# Editing a nanobody against a Mesorhizobium DUF6984 protein

The target is a DUF6984 domain-containing protein from Mesorhizobium, possibly a single domain of it. Its binding site spans strands and loops, mixing aromatic, aliphatic and charged side chains.

Target sequence: MAIVLPLETEVLNELRLELLKFLSDHSGLSVPAAVSFTKMDDGDMGSFEAVAVGHSLTTKARLISDFAYTDVDGMGVLVSAFSDGHVISAVDFWRYDFGPILSFPEAKDLEAR

Starting nanobody: QVQLQESGGGLVQPGGSLRLSCAASGFTLRRAYVSWVRQAPGEGREWVSGITPGGGFTDYADSVKGRFTIARDNVKNTLYLLMDSLKSDDTAVYYCAKVGSPVFSEDGKRGLSWGQGTQVTVSS

Predicted complex (target, then binder):
């Protein structure tokens, strides 16, 4: 079961890191040693950028994988990884009705699409 | 300027069919997450169906699964909802709505946008 929101930023960033590790491993990509996270302005659907120390800050990213989970109210959420070919730099969340996500997924909650 | 224009609604008998259209301008539908959402009188909005950028994934609410089909024509930049086996419970205003991907959006914003809606009435 996904973890119910809201959470403290530091706790949320720990979950973002675990999600990033899962998505990177699935795609055969390494996770940078130091990463900072930036929330996207998406109506609280959960999307974030991952900025790695020692990597290019301005590269175009492309979709490399899609996963889905079911939010605590039954609404579907798609989680999409975007990569520059070296690292995942963004993770996009689409809650199907465009409302804010009510829970944040762990690896066990995700199904590949 | 981003615009979504729904059309194709109307009055239809139970068991009938309709095709709704959502013509998009000011952005490329293929680069957006797009949903059909409906609202019956006196009720909240209900998600009906949605499609990803590129079209690799589609999904439907259980209430319409097997009866409704979402489709996208990238040449015409138009989203469709093909509705079959209509029931009185399908009576609602149908909206299309989109969120762009901030990673790939030309305007740099996700930009939630809604159409004006098209009325579907299923009545004998």
């Amino acid at each position: 079961m996904a973890i119910v929101l809201p959470l403290e930023t530091e706790v949320l960033n720990e979950l973002r890191l675990e999600l990033l590790k899962f998505l990177s491993d699935h795609s055969g990509l390494s996770v940078p040693a130091a990463v900072s996270f930036t929330k996207m302005d998406d109506g609280d659907m959960g999307s974030f950028e991952a900025v790695a120390v020692g990597h290019s800050l301005t590269t175009k990213a492309r979709l490399i994988s899609d996963f889905a989970y079911t939010d605590v109210d039954g609404m579907g959420v798609l989680v999409s990884a975007f990569s520059d070919g070296h690292v995942i730099s963004a993770v996009d969340f689409w809650r199907y009705d465009f409302g804010p996500i009510l829970s944040f997924p762990e690896a066990k909650d995700l199904e590949a699409r | 300027q981003v615009q979504l224009q729904e059309s194709g609604g109307g009055l239809v008998q139970p068991g009938g069919s309709l095709r709704l259209s959502c013509a998009a301008s000011g952005f490329t539908l293929r680069r957006a997450y797009v949903s059909w959402v409906r609202q019956a009188p006196g009720e909240g909005r209900e998600w009906v169906s949605g499609i990803t950028p590129g079209g690799g994934f589609t999904d439907y609410a259980d209430s319409v699964k097997g009866r409704f089909t979402i489709a996208r024509d990238n040449v015409k930049n138009t989203l469709y909802l093909l509705m079959d086996s209509l029931k009185s419970d399908d009576t609602a205003v149908y909206y299309c709505a989109k969120v762009g991907s901030p990673v790939f959006s030309e305007d740099g914003k996700r930009g939630l946008s809604w159409g004006q809606g098209t009325q579907v009435t299923v009545s004998s």

Every structure here is predicted, and every binding outcome is inferred from those structures rather than measured. Numbering is sequential along each chain, not by an antibody scheme. Residues belong to the binder unless marked as the target's. Each candidate is made from the template, the best design so far.

## 1. S35I + A97V + V103M + R110K

S35 hydrogen-bonds to the backbone of target Y96 and, with A97, rests against target F98. V103 touches target F82, while R110 forms salt bridges with target D42 and D92. Predicted binding after these edits is far worse than the template's. No reliable pose emerges, so contacts cannot identify the cause.

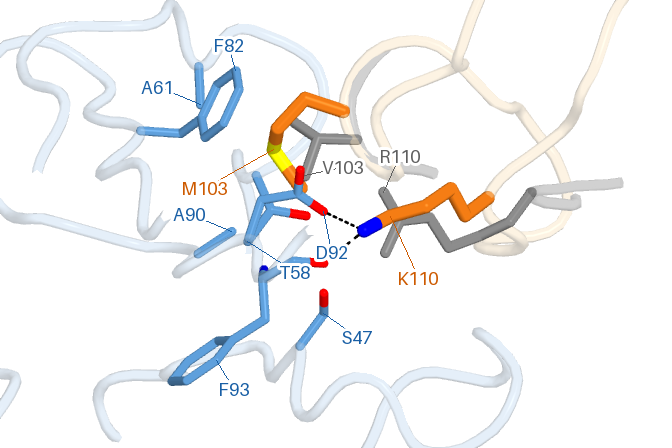
R110K and V103M near target S47, F82 and D92, with old side chains gray, new ones orange and target residues blue. These views use one predicted model apiece and draw its polar contacts as dashes; some don't hold up in repeat predictions, and the text doesn't count them.

## 2. L112F

L112, in CDR3, lies against target F98. Once L112F is introduced, the nanobody becomes a weaker predicted binder. The ring keeps that contact and adds target D42, G43 and M45, so the contacts do not explain the decline.

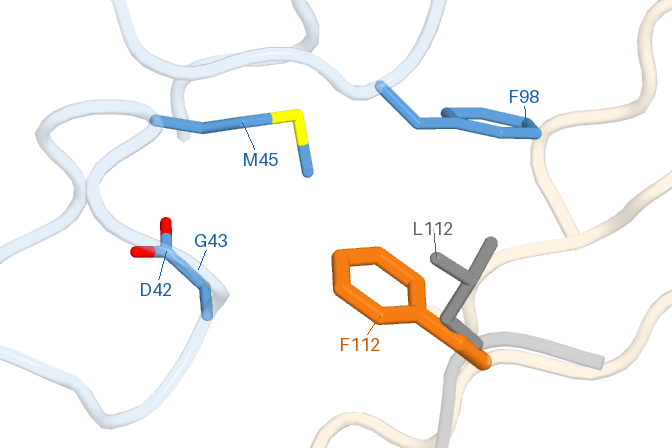
L112F near target D42, G43, M45 and F98.

## 3. V34I + V99W + S101L + R110N

V34 and S101 only graze the target, V99 touches target M45 and F98, and R110 pairs with target D42 and D92. In the model, these edits seem unfavorable to binding. W99 adds target D41 and D42, and L101 meets target F82 and D92, but N110 makes no lasting contact. The lost salt bridges may outweigh the added packing.

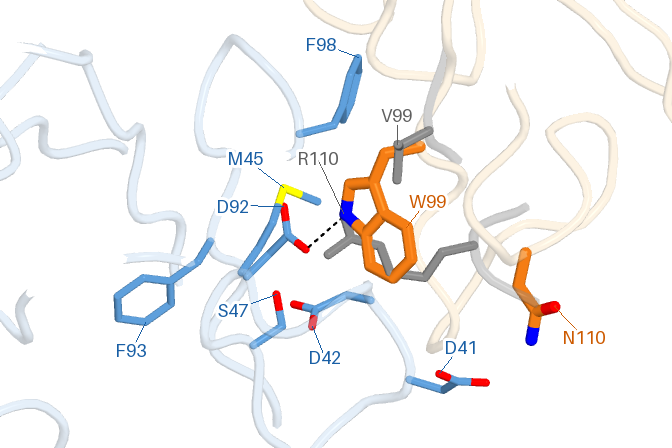
V99W and R110N near target D42, M45, D92 and F98.

## 4. S35Y + K98V + S101H + P102K

S35 bonds to the target backbone. In CDR3, K98 brushes target F98, and S101 and P102 skim target D92. This candidate is a large predicted regression from the template. It has no dependable pose, though tyrosine may be too bulky for the serine's place.

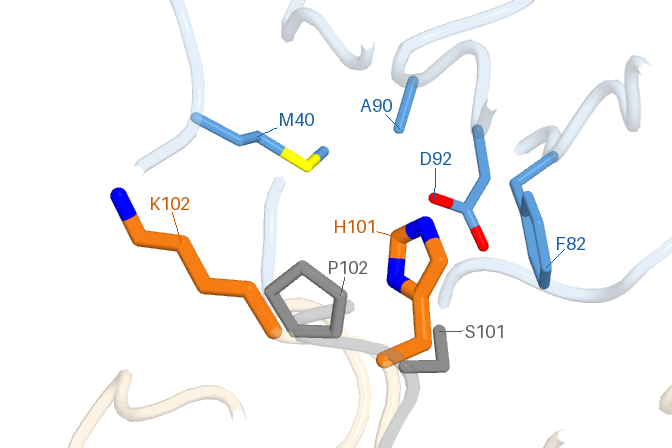
P102K and S101H near target M40, F82 and D92.

## 5. Y33I + G50V

Y33, in CDR1, hydrogen-bonds to target D92 and leans on target W94, which G50 hardly reaches. This candidate is predicted to bind more weakly than the template. Both new side chains touch target W94, but isoleucine cannot replace the hydroxyl's bond, and S35 loses its own. Nonpolar contact probably compensates poorly for these bonds.

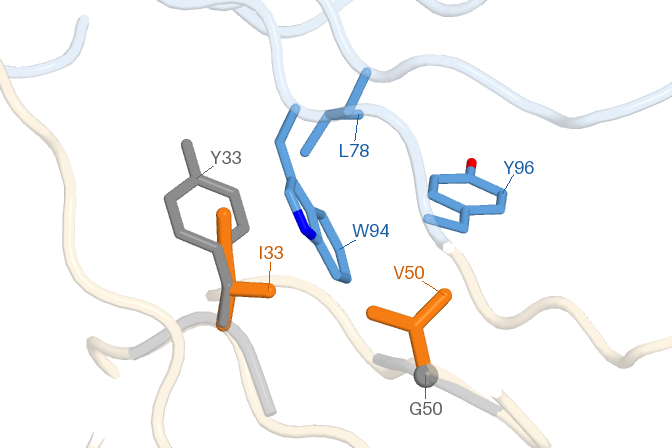
Y33I and G50V near target L78, W94 and Y96, with the old binder laid onto the new pose.

## 6. I51W

I51, in CDR2, grazes target W94. Computed binding after I51W is worse than the template's. Tryptophan touches it just as lightly, while Y33 gains target F98 and D59 loses its packing against target Y96. The cost may be indirect, through a shift in CDR2.

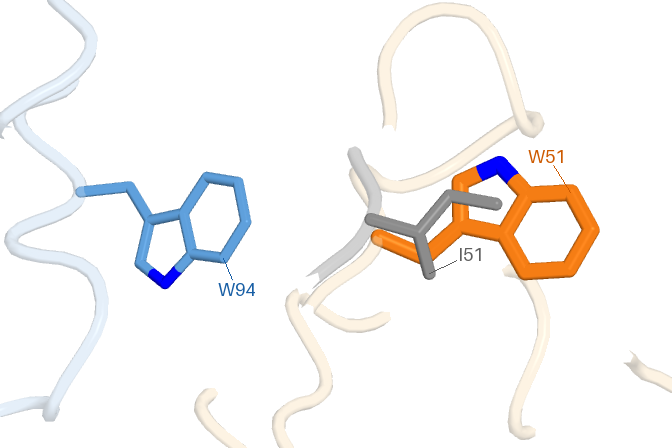
I51W near target W94.

## 7. V103F

V103, in CDR3, contacts target F82. With V103F, the nanobody becomes a tighter predicted binder and the new template. The ring spans target M40, F82, A90 and D92, while P102 eases away from target M40. Phenylalanine likely covers a mostly nonpolar patch that valine is too small to fill.

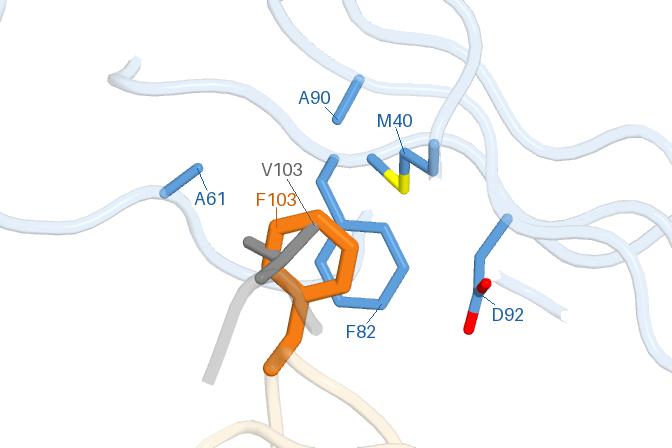
V103F near target M40, F82, A90 and D92.

## 8. F103L

F103 covers target M40, F82, A90 and D92. Placed in the template, F103L appears unfavorable to modelled binding. Leucine retains only target F82, which neighboring F104 lets go. The patch seems to need the ring's breadth as well as its hydrophobicity.

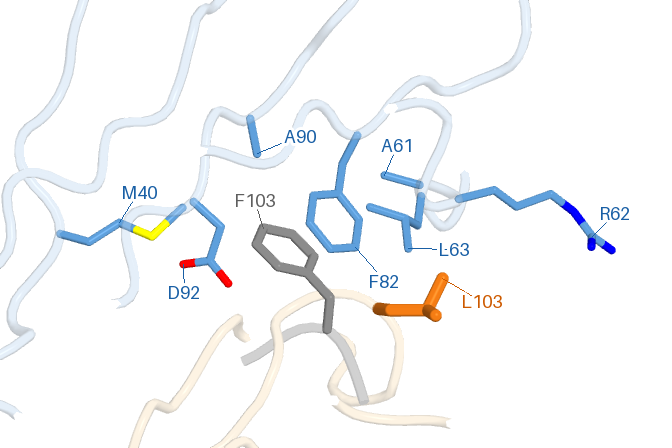
F103L near target M40, F82, A90 and D92.

## 9. V34L + S35M + P102V + R110D

V34 and P102 touch the target lightly, S35 bonds to its backbone, and R110 pairs with target D42 and D92. The prediction is a steep regression from the template, with no trustworthy pose. Aspartate could be repelled by those acids, but its effect is not isolated.

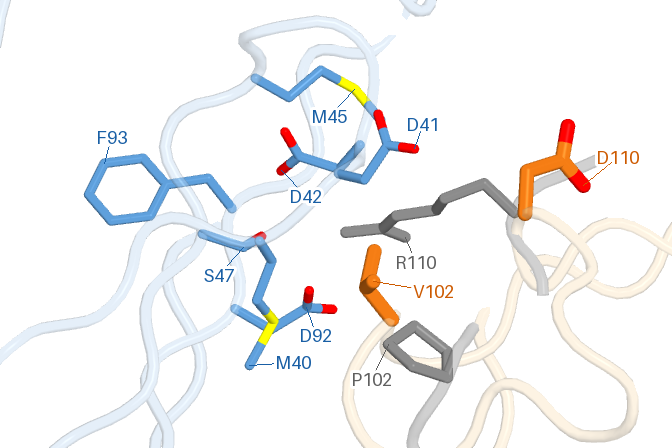
R110D and P102V near target M40, D42 and D92.

## 10. I51V + K98E + V99R + P102R

V99 rests on target F98, and the other three residues make only glancing contact. This candidate is expected to bind about as strongly as the template, which is retained. R99 forms a salt bridge with target D92 and R102 meets target M40, but D59 and R110 lose hydrogen bonds. Gains and losses may cancel.

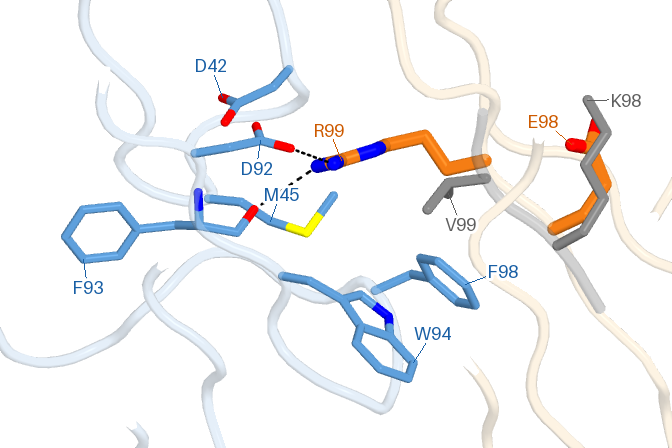
V99R and K98E near target M45, D92 and F98.

## 11. S35M

S35, in CDR1, bonds to the backbone of target Y96 beside target F98. Predicted binding after S35M is far worse than the template's, and no convincing pose remains. Methionine is longer and lacks a hydroxyl, so it probably crowds the site while removing the bond. This edit alone could account for candidate 9.

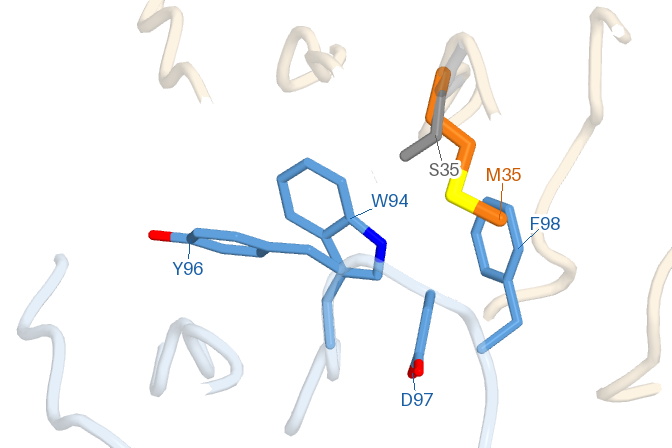
S35M near target W94, Y96 and F98, with the variant laid onto the earlier design's pose.

## 12. F57I + V99F

F57, in CDR2, touches target L78, Y96 and R113, and V99 touches target F98. Once both edits are introduced, the nanobody becomes a tighter binder in the model, and both carry forward. I57 trades target Y96 for target D66, and F99 adds target D42 and M45. D59 gains a salt bridge with target R113 and S101 a hydrogen bond to target D92, while R110 releases target D42 and S47. Broader packing and the new polar pairs may both contribute.

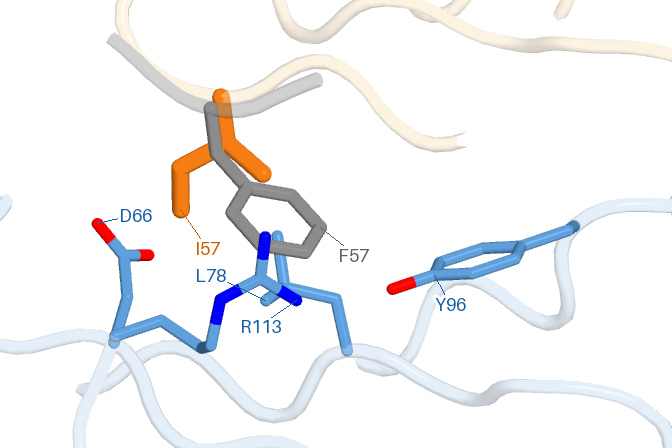
F57I near target D66, L78, Y96 and R113.

## 13. T52S + G55R + F99Y + F104L

In CDR2, T52 touches target W94 and G55 has no stable partner. F99 covers target D42, M45 and F98, and F104 meets target F82. Together the edits seem favorable to predicted binding, and all enter the template. S52, Y99 and L104 keep those contacts, while R55 forms a salt bridge with target D66 and bonds to the backbone of target R113. That pairing is a plausible cause, though no candidate isolates it.

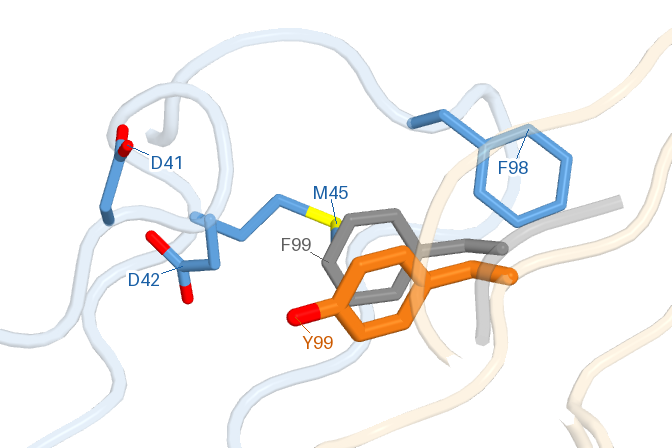
F99Y near target D42, M45 and F98.

## 14. G50K + R55W

G50 skims target W94, and R55 engages target D66 and R113. The computed result is a large regression from the template. K50 presses against target W94 and Y96, W55 finds no lasting partner, and S52 and I57 lose packing. The missing salt bridge and crowding by lysine may together dislodge CDR2.

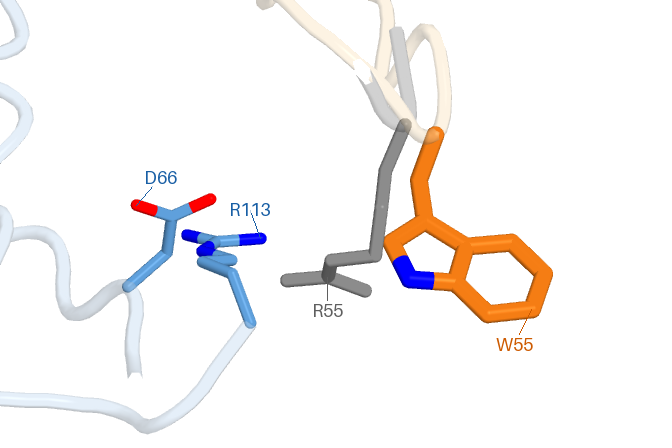
R55W near target D66 and R113.

## 15. Y33H + I57Q + S101R + L104I

Y33 and S101 hydrogen-bond to target D92, I57 touches target D66, L78 and R113, and L104 meets target F82. This candidate is predicted to bind far more weakly than the template. H33 keeps its hydrogen bond but packs less, Q57 retains only target R113, and I104 keeps its partner. R101 gains salt bridges with target D42 and D92, which apparently cannot offset the lost packing.

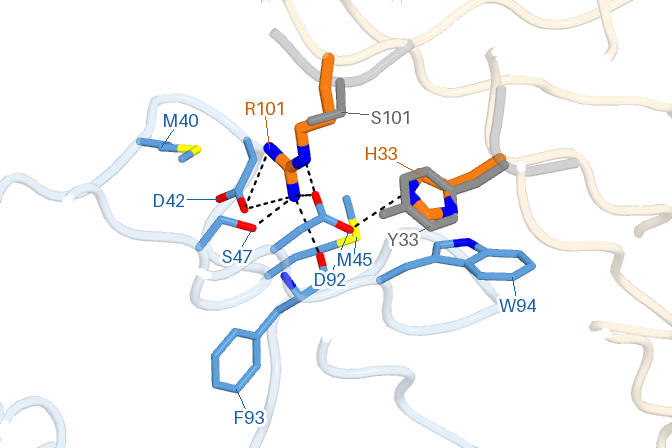
Y33H and S101R near target D42, D92 and W94.

## 16. Y33M + S35V + G50W + F103L

Y33 and S35 supply CDR1's hydrogen bonds, G50 grazes target W94, and F103 covers the patch around target F82. Modelled binding after these edits is far worse than the template's. No credible pose is found, but removing both hydroxyls and the F103 ring probably compounds losses seen earlier.

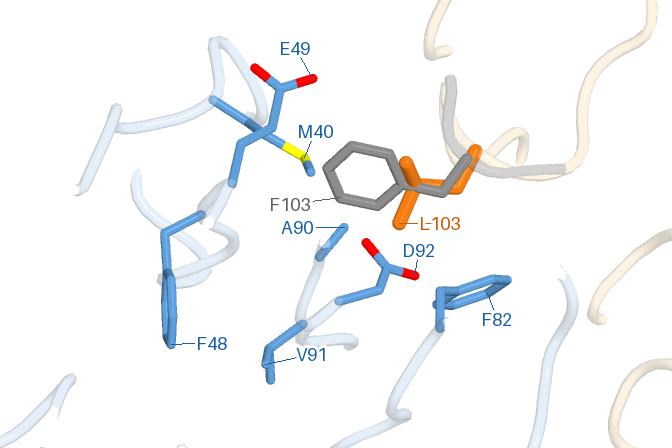
F103L near target M40, E49, F82 and A90.

## What this target wants from a binder

The best design is candidate 13, predicted to bind far better than the starting nanobody, with a confidently modelled interface. It carries T52S + G55R + F57I + V99Y + V103F + F104L.

Final sequence: QVQLQESGGGLVQPGGSLRLSCAASGFTLRRAYVSWVRQAPGEGREWVSGISPGRGITDYADSVKGRFTIARDNVKNTLYLLMDSLKSDDTAVYYCAKYGSPFLSEDGKRGLSWGQGTQVTVSS

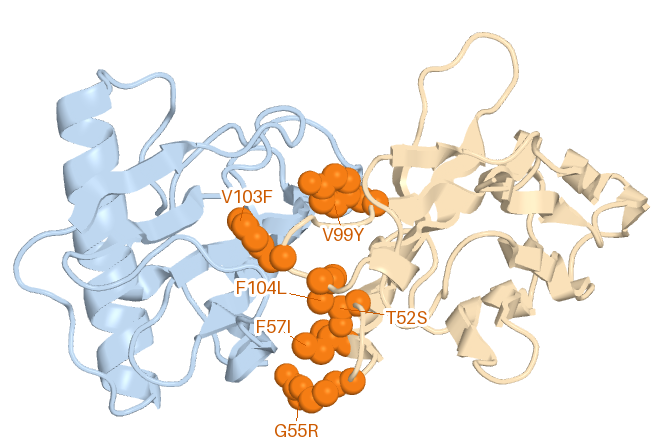
The final complex, with the target pale blue, the binder pale orange and side chains that differ from the start as orange spheres.

The predictions most clearly favor serine at 35, bonded to the backbone of target Y96, phenylalanine at 103, spread over target M40, F82 and A90, and no extra bulk at 51 or 112. Single edits support each preference.

Combined edits suggest tyrosine at 33 for target D92 and W94, an aromatic ring at 99 against target M45 and F98, isoleucine at 57 against target L78, and arginine at 55 opposite target D66. W47 and D59, never edited, also contact target Y96.

The predictions disfavor larger side chains at 35 and, less certainly, at 50. Every candidate replacing R110 also fares worse, though always alongside other edits, and R110 is not among the final contacts. Added contacts and salt bridges do not reliably improve predicted binding, especially when existing hydrogen bonds or packing are lost with them.